Reading a nanobody interface on a glutathione S-transferase domain

The target was the N-terminal domain of a glutathione S-transferase from Gammaproteobacteria. The site was a stretch of helix and the loops around it, a surface that mixes hydrophobic side chains with polar and charged ones.

Target sequence: MATSPQNPAVVTRDDQEQEQVDRETDNLALYYYDTCPFCIRVLRTIERLRLKIELRDIRRVPAYREQLLQGGGSSTVPCLLIQKDDGSLDWLYESDAIMGYLEDRFA

The starting binder, a 120-residue nanobody: QVQLVESGGGMVQPGGSLRLSCAASGFTSGYHYDSWVRRAPGKGPEWVSSIDSRNGNTLYADSVKGRFTISRDNAKNTLYLQMNSLKPEDTALYYCAKSDRSSDGAREDWGQGTQVTVSS

The predicted pose of the binder on its target:
């Protein structure tokens, strides 16, 4: 059964590798809303890479919009929040940049 | 500002087809995606399909993939949704939307919607 050109193959990992990946995504959260085409591209990348990333819907939970605006400087979505080892926060905007980051780290 | 007017909705039997149109007028440049979003009775908005204005790439919700086709006529500034093999669960108010990316929040403009009812 052939994979569609528009639907790259889902990443395959053994159980131990997958458990490690799931721990490594504890430092990530995605600000989004579910009708946003830019966000959907990122969500499909998350699914393909088999990642468990906290999802923060800014339209269903107004506090998430406020967090995004105050912390990141803009209410634009998608935005990936990255907590670094020193406790500092990176607010990564733009769907292409987010997809590139996830691919580089987890593919 | 852009004005978006949907049309082509109506009542159809299960298995039938409809073609929705979304005519855009006014200031139409600067958008990145054209989208169809639907709202069924008693439910929140559900994204249906998008087409990228720059490269023509399409995205579909799993529930409509293979049955619905999004397209755009740039000369007419009109977005289309061809809906085949319609099911009762496709009953909804269908909106078109145009969106871009900006640092101050998403620029997003919506039409008023066209009703699709799939009923025997």

All structures and effects on binding were computed, and none was measured. Numbering runs sequentially along each chain and follows no antibody scheme.

In the starting model, the nanobody's CDR1, CDR2 and framework lay against target Thr35 and the helix residues Pro37, Phe38, Ile40, Arg41 and Arg44. CDR3 also touched the helix and reached target Tyr33, Arg59, Ser75, Thr76 and Glu94 in the loops. Each design below was compared with its parent, the best design up to that point.

Editing the binder by Arg101→Gly + Gly105→Thr made its predicted binding far weaker. In the parent's CDR3, Arg101 rested on target Phe38 and formed a salt bridge with target Glu94, while Gly105 grazed target Ser75 and Thr76. The variant could not be placed reliably. Lost packing at 101 or crowding at 105 could have been responsible, and the starting design stayed the parent.

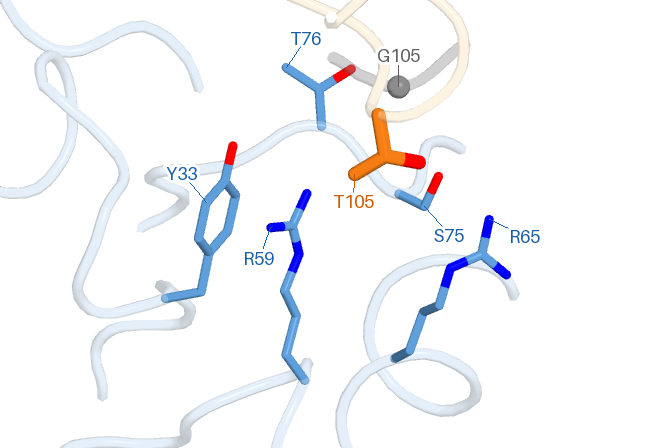
Gly105→Thr overlaid on the parent's pose near target Tyr33, Arg59, Arg65, Ser75 and Thr76, with the old side chain gray, the new one orange and target residues blue. Throughout, dashed lines are the polar contacts of just the one model drawn; the text counts only contacts that most of the models share.

The thing to know about Asp104→Leu + Gly105→Ser is that it greatly weakened the modelled interaction. Binder Asp104 had made a backbone hydrogen bond with target Ser75, and the variant had no dependable pose. Glycine allows backbone shapes that other residues resist, so replacing it may have distorted CDR3, though the leucine could also have been at fault.

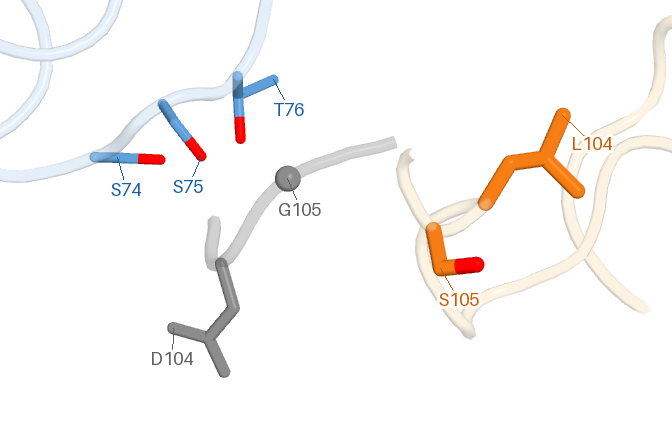
Asp104→Leu + Gly105→Ser overlaid on the parent's pose, with target Ser74, Ser75 and Thr76.

Set against the parent, Ser103→Thr + Glu108→Phe fell far behind in predicted binding. Binder Ser103 had only skimmed the target, but Glu108 had a hydrogen bond to target Tyr33 and a salt bridge to target Arg59. Phenylalanine can make neither, which makes it the likelier cause, although there was no trustworthy structure to check.

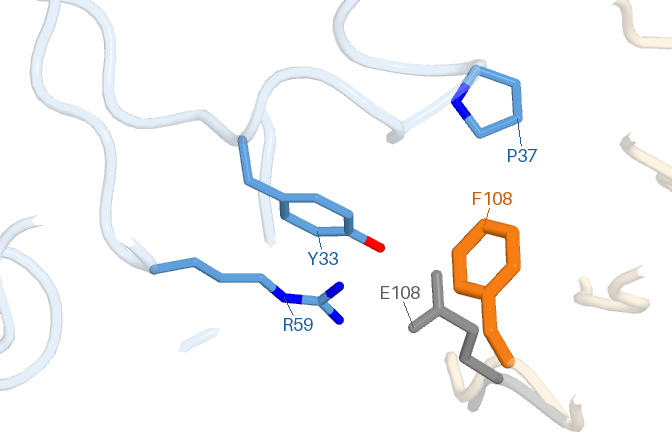
Glu108→Phe overlaid on the parent's pose, with target Tyr33, Pro37 and Arg59.

In the Asn57→Asp + Glu108→Gln variant, the binder's computed hold on the target was stronger. Glutamine gave up the glutamate's partners and hydrogen-bonded to target Thr35, including its backbone. Unlike a carboxylate, an amide can donate hydrogen bonds as well as accept them. Binder Ser99 replaced Ser50 against target Pro37, and binder Ser102 lost a backbone bond to target Thr76. Position 57 in CDR2 had no stable contact before or after, but its share could not be separated. Both mutations were carried forward.

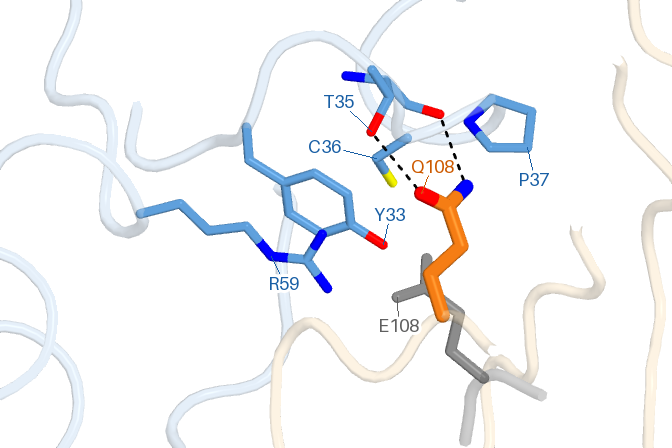
Glu108→Gln with target Tyr33, Thr35, Cys36, Pro37 and Arg59.

Once edited by Ser99→His + Asp100→Tyr, the binder was predicted to bind more strongly. His99 kept the packing against target Pro37 and added a hydrogen bond to the backbone of target Thr35, plausibly because its ring reaches farther than serine. Tyr100 brushed target Phe38, where aspartate had made no lasting contact. Among other shifts, binder Tyr31 took over from His32 on that phenylalanine, and binder Gln108 bonded to target Tyr33. This design became the parent.

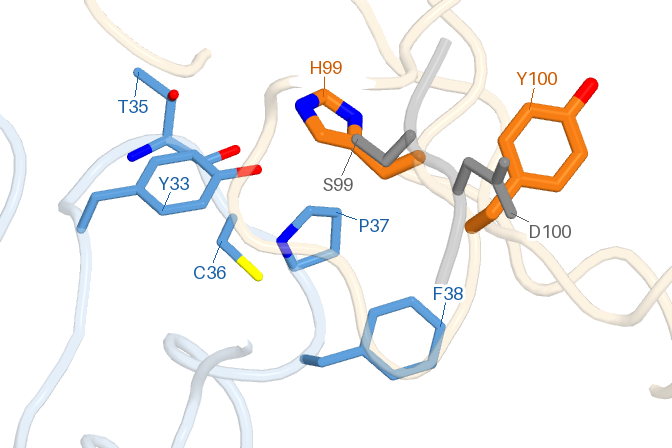
Ser99→His + Asp100→Tyr with target Tyr33, Thr35, Cys36, Pro37 and Phe38.

Ser103→Ile left the predicted interaction about where it was. Binder Ser103 had shared a backbone-to-backbone hydrogen bond with target Val77, whereas isoleucine only grazed target Thr76. New packing by framework Val37 on target Thr35 and framework Trp47 on target Arg44 may have offset that loss. The mutation was not kept.

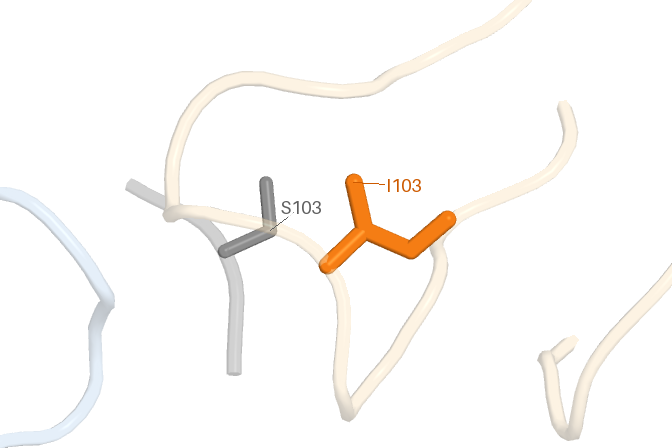
Ser103→Ile, with the parent binder overlaid on the new pose.

Compared with the parent, Tyr100→Leu + Asp104→Ile did far worse in computed binding. Leucine touched target Phe38 as lightly as tyrosine had. In this parent, however, binder Asp104 had a salt bridge to target Arg65 and a hydrogen bond to target Ser75, and isoleucine replaced them with glancing contacts. Binder Tyr31 and Arg101 also came off target Phe38, so the cost may have been spread over both polar and packing contacts.

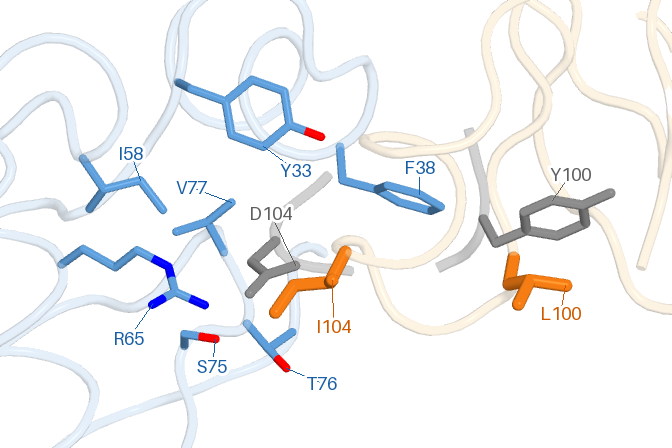
Tyr100→Leu + Asp104→Ile with target residues including Phe38, Arg65, Ser75, Thr76 and Val77.

With Tyr100→Glu + Gly105→Thr, the modelled hold was weaker. Binder position 100 still just reached target Phe38, and position 105 went from brushing target Tyr33 and Arg59 to brushing Arg59 and Arg65. These faint contacts explain little. A charge beside a hydrophobic ring, or a branched residue in place of a flexible glycine, might have been unfavorable.

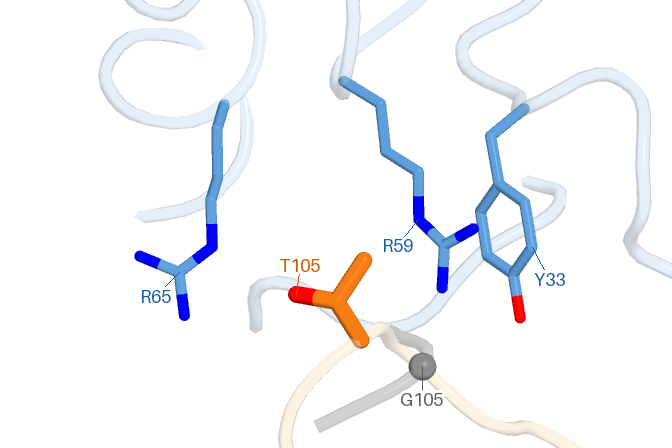
Gly105→Thr with target Tyr33, Arg59 and Arg65.

Changing the binder by His99→Ser + Ser102→Pro lowered its expected affinity. Ser99 still lay against target Pro37 but lacked the histidine's bond to the target Thr35 backbone. Proline at 102 removed a hydrogen bond to target Glu94, and binder Gln108 let go of target Tyr33. The result fits a useful role for histidine, though proline's rigidity could also have hurt.

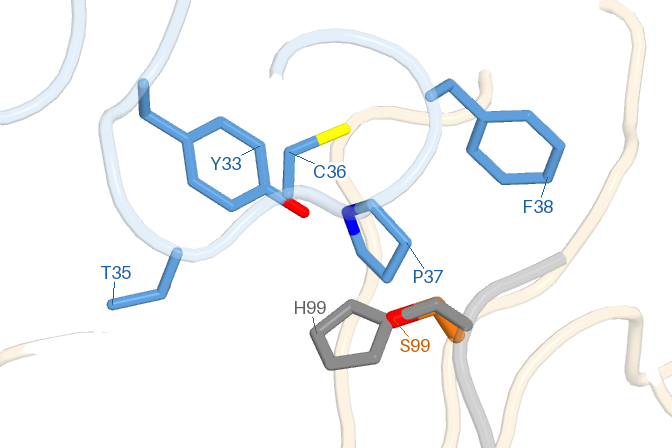
His99→Ser with target Tyr33, Thr35, Cys36, Pro37 and Phe38.

The main point about Gln108→Glu is that it strengthened the predicted interaction. Glutamate kept the hydrogen bond to target Tyr33 and recovered the salt bridge with target Arg59, while binder Val37 settled onto target Thr35. The two side chains are nearly the same shape, so charge probably made the difference. The earlier gain with glutamine may therefore have come from the accompanying Asp57, or depended on the older CDR3. This design became the parent, retaining Asp57, His99 and Tyr100.

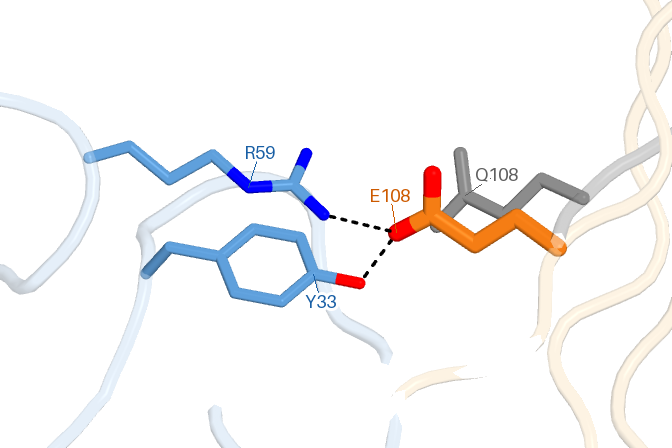
Gln108→Glu with target Tyr33 and Arg59.

Against this parent, Ser102→Asn + Asp104→Ile came out about level in predicted binding. Both old residues had only light contacts here, and the new ones made backbone hydrogen bonds, Asn102 with target Thr76 and Ile104 with target Ser74. Ile104 had earlier been part of a large loss, but in this parent the aspartate had no salt bridge to give up, which may explain the tolerance. Neither mutation was kept.

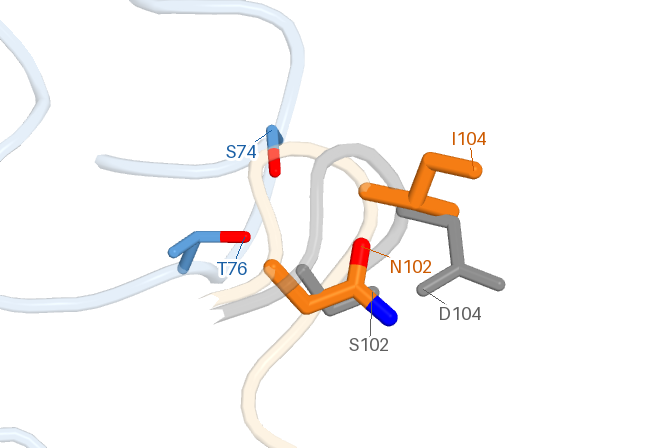
Ser102→Asn + Asp104→Ile with target Ser74 and Thr76.

In the Ser35→Met + Gly105→Met design, the computed hold was far weaker. Binder Met35 pressed on target Pro37, which serine had hardly reached, and binder Ser50 lost its contact there. Met105 traded the glycine's backbone bond with target Thr76 for one with target Tyr33, and leaned on target Ile58. Despite the new contacts, fitting in two long side chains may have strained the interface.

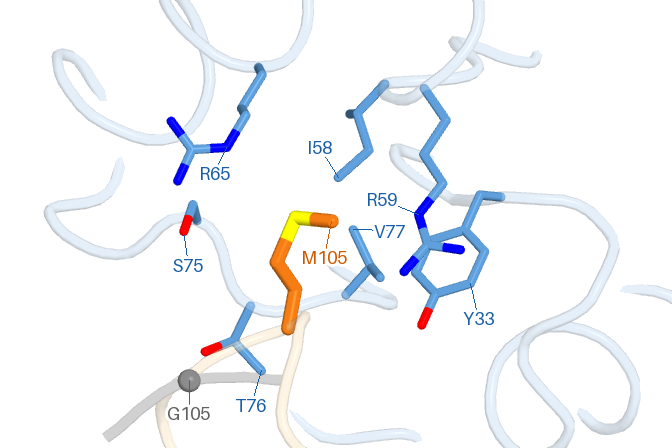
Gly105→Met, with the parent overlaid on the new pose, among target residues including Tyr33, Ile58, Arg59 and Thr76.

When the binder carried Tyr33→Gly + Glu108→Ile, it was predicted to bind far less strongly. The binder's own Tyr33, in CDR1, had covered target Pro37, Phe38 and Arg41, and glycine has no side chain to do that. Isoleucine, meanwhile, cannot reproduce the glutamate's bonds to target Tyr33 and Arg59. No convincing pose emerged, and either loss might have been enough.

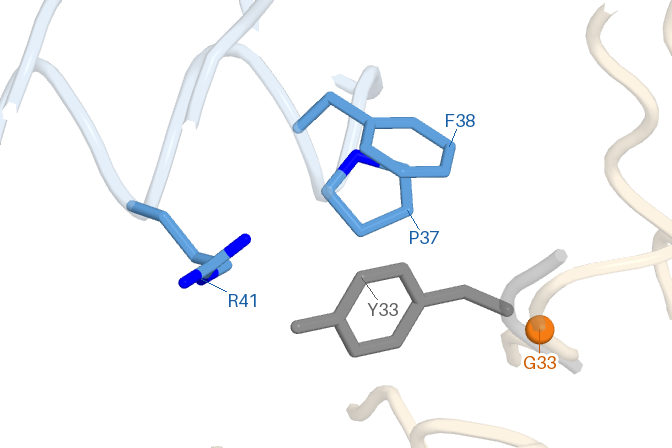
Binder Tyr33→Gly overlaid on the parent's pose, with target Pro37, Phe38 and Arg41.

What mattered about Arg101→Leu was that it left the modelled interaction essentially unchanged. Leucine lost the salt bridge to target Glu94 but stayed against target Phe38. This suggests that the arginine's useful part was its hydrocarbon stem, since salt bridges exposed to water often contribute little. The parent kept its arginine.

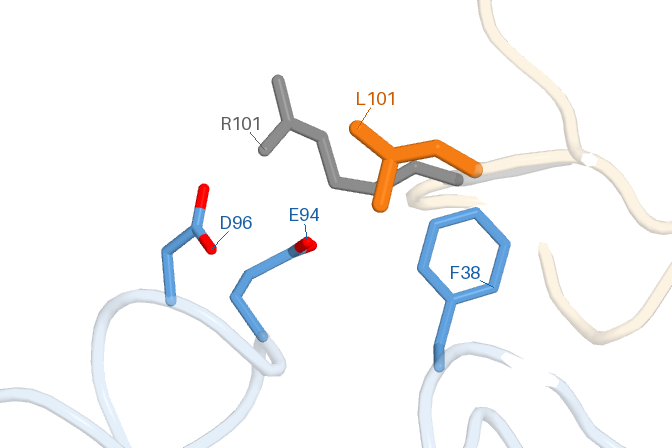
Arg101→Leu with target Phe38, Glu94 and Asp96.

Next to the parent, Ser102→Lys + Glu108→Val underperformed in predicted binding. Lysine found no stable partner where serine had grazed target Thr76. Valine only skimmed target Tyr33, losing both the hydrogen bond there and the salt bridge to target Arg59. That loss is the likelier cause, in line with the other designs that had a hydrophobic residue at 108.

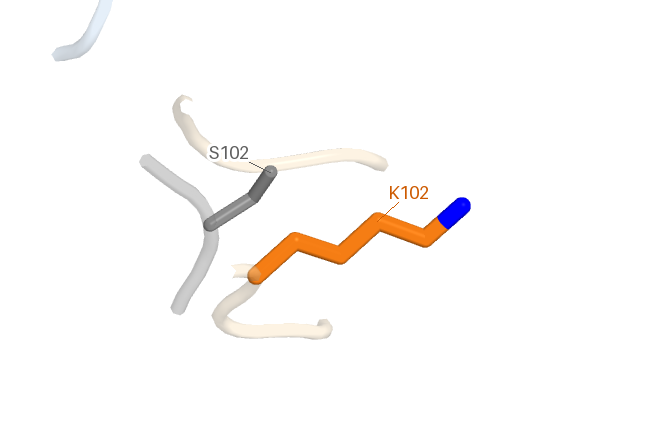
Ser102→Lys on the binder, with no target residue near enough to be drawn.

In the Leu59→Phe + Tyr100→Phe variant, the expected hold was about the same. In CDR2, Phe59 lay against target Pro37, Ile40 and Arg41, on a helix that leucine had only brushed, and binder Arg54 gained a salt bridge to target Asp96. Phe100 touched target Phe38 as lightly as tyrosine had. The contacts do not explain why these additions brought no gain, and the parent stayed.

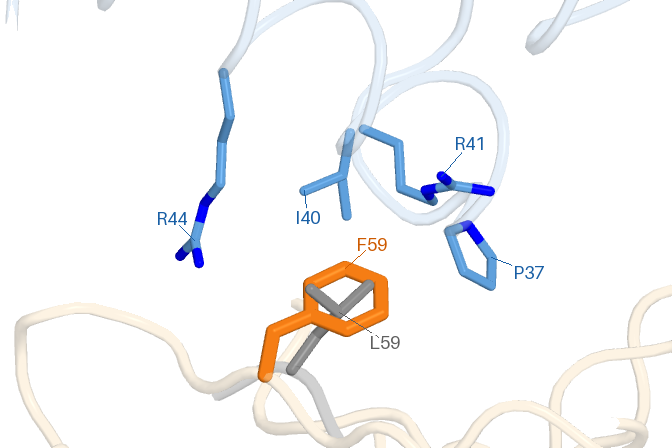
Leu59→Phe with target Pro37, Ile40, Arg41 and Arg44.

Editing the binder by His99→Lys sharply reduced its predicted affinity. Histidine had sat against target Pro37, whereas lysine made no consistent contact and the whole binder took a different pose. A long, positively charged side chain was probably hard to accommodate in the space the compact ring had filled.

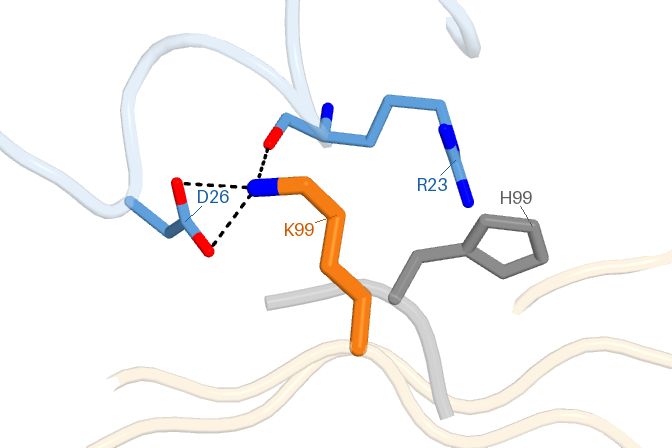
His99→Lys, with the parent overlaid on the new pose, near target Arg23 and Asp26.

The thing to note about Ser35→Met alone is that it weakened the computed interaction. Methionine again met target Pro37 at the expense of binder Ser50, and binder His99 picked up contacts with target Tyr33, Cys36 and Phe38. The added bulk may have disturbed an already snug fit around the proline. The loss was smaller than with Ser35→Met + Gly105→Met on the same parent, implying that Met105 had carried a cost of its own.

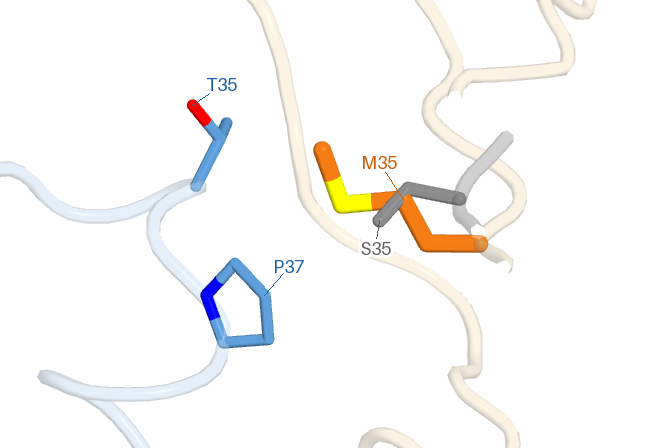
Ser35→Met with target Thr35 and Pro37.

The best design overall was the one produced by Gln108→Glu, which differed from the start by Asn57→Asp + Ser99→His + Asp100→Tyr. It was predicted to bind far better than the starting nanobody, and its interface was modelled with moderate confidence.

Its sequence: QVQLVESGGGMVQPGGSLRLSCAASGFTSGYHYDSWVRRAPGKGPEWVSSIDSRNGDTLYADSVKGRFTISRDNAKNTLYLQMNSLKPEDTALYYCAKHYRSSDGAREDWGQGTQVTVSS

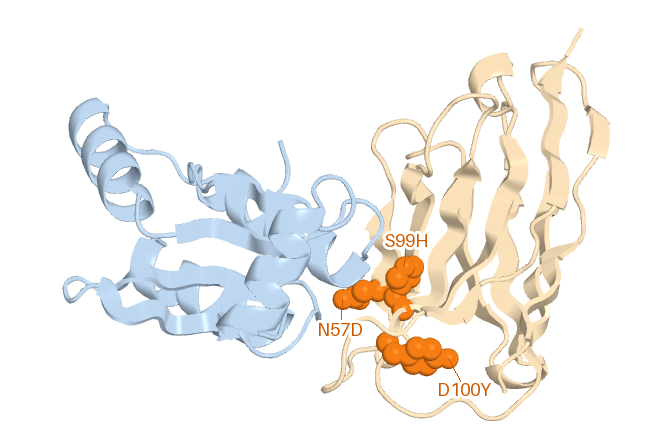
The whole final complex, with the target pale blue, the binder pale orange and the side chains that differ from the start as orange spheres.

The predictions favor a binder that closely surrounds target Pro37 and Phe38. Binder Tyr31, Tyr33, Ser50, His99 and Arg101 did that job, while framework Val37, Pro45, Trp47 and Tyr60 supported it at target Thr35, Ile40 and Arg44. Histidine was the preferred residue among those tried at binder position 99, and small serine beat methionine at 35. Position 101 seemed to need enough hydrocarbon to reach target Phe38, with the charge optional. Tyrosine or phenylalanine at 100 and aspartate at 57 appeared in the top designs, though neither position was tested alone.

On the loop side of the site, the predictions favor glutamate at binder position 108, facing target Tyr33 and Arg59, and glycine at 105. Binder positions 102 to 104 accepted some changes, depending on context. The choices to avoid are lysine at 99 and bulk at 35 and, on the evidence of paired mutations, a hydrophobic residue at 108, a side chain at 105, or stripping binder Tyr33 or Arg101 down to glycine.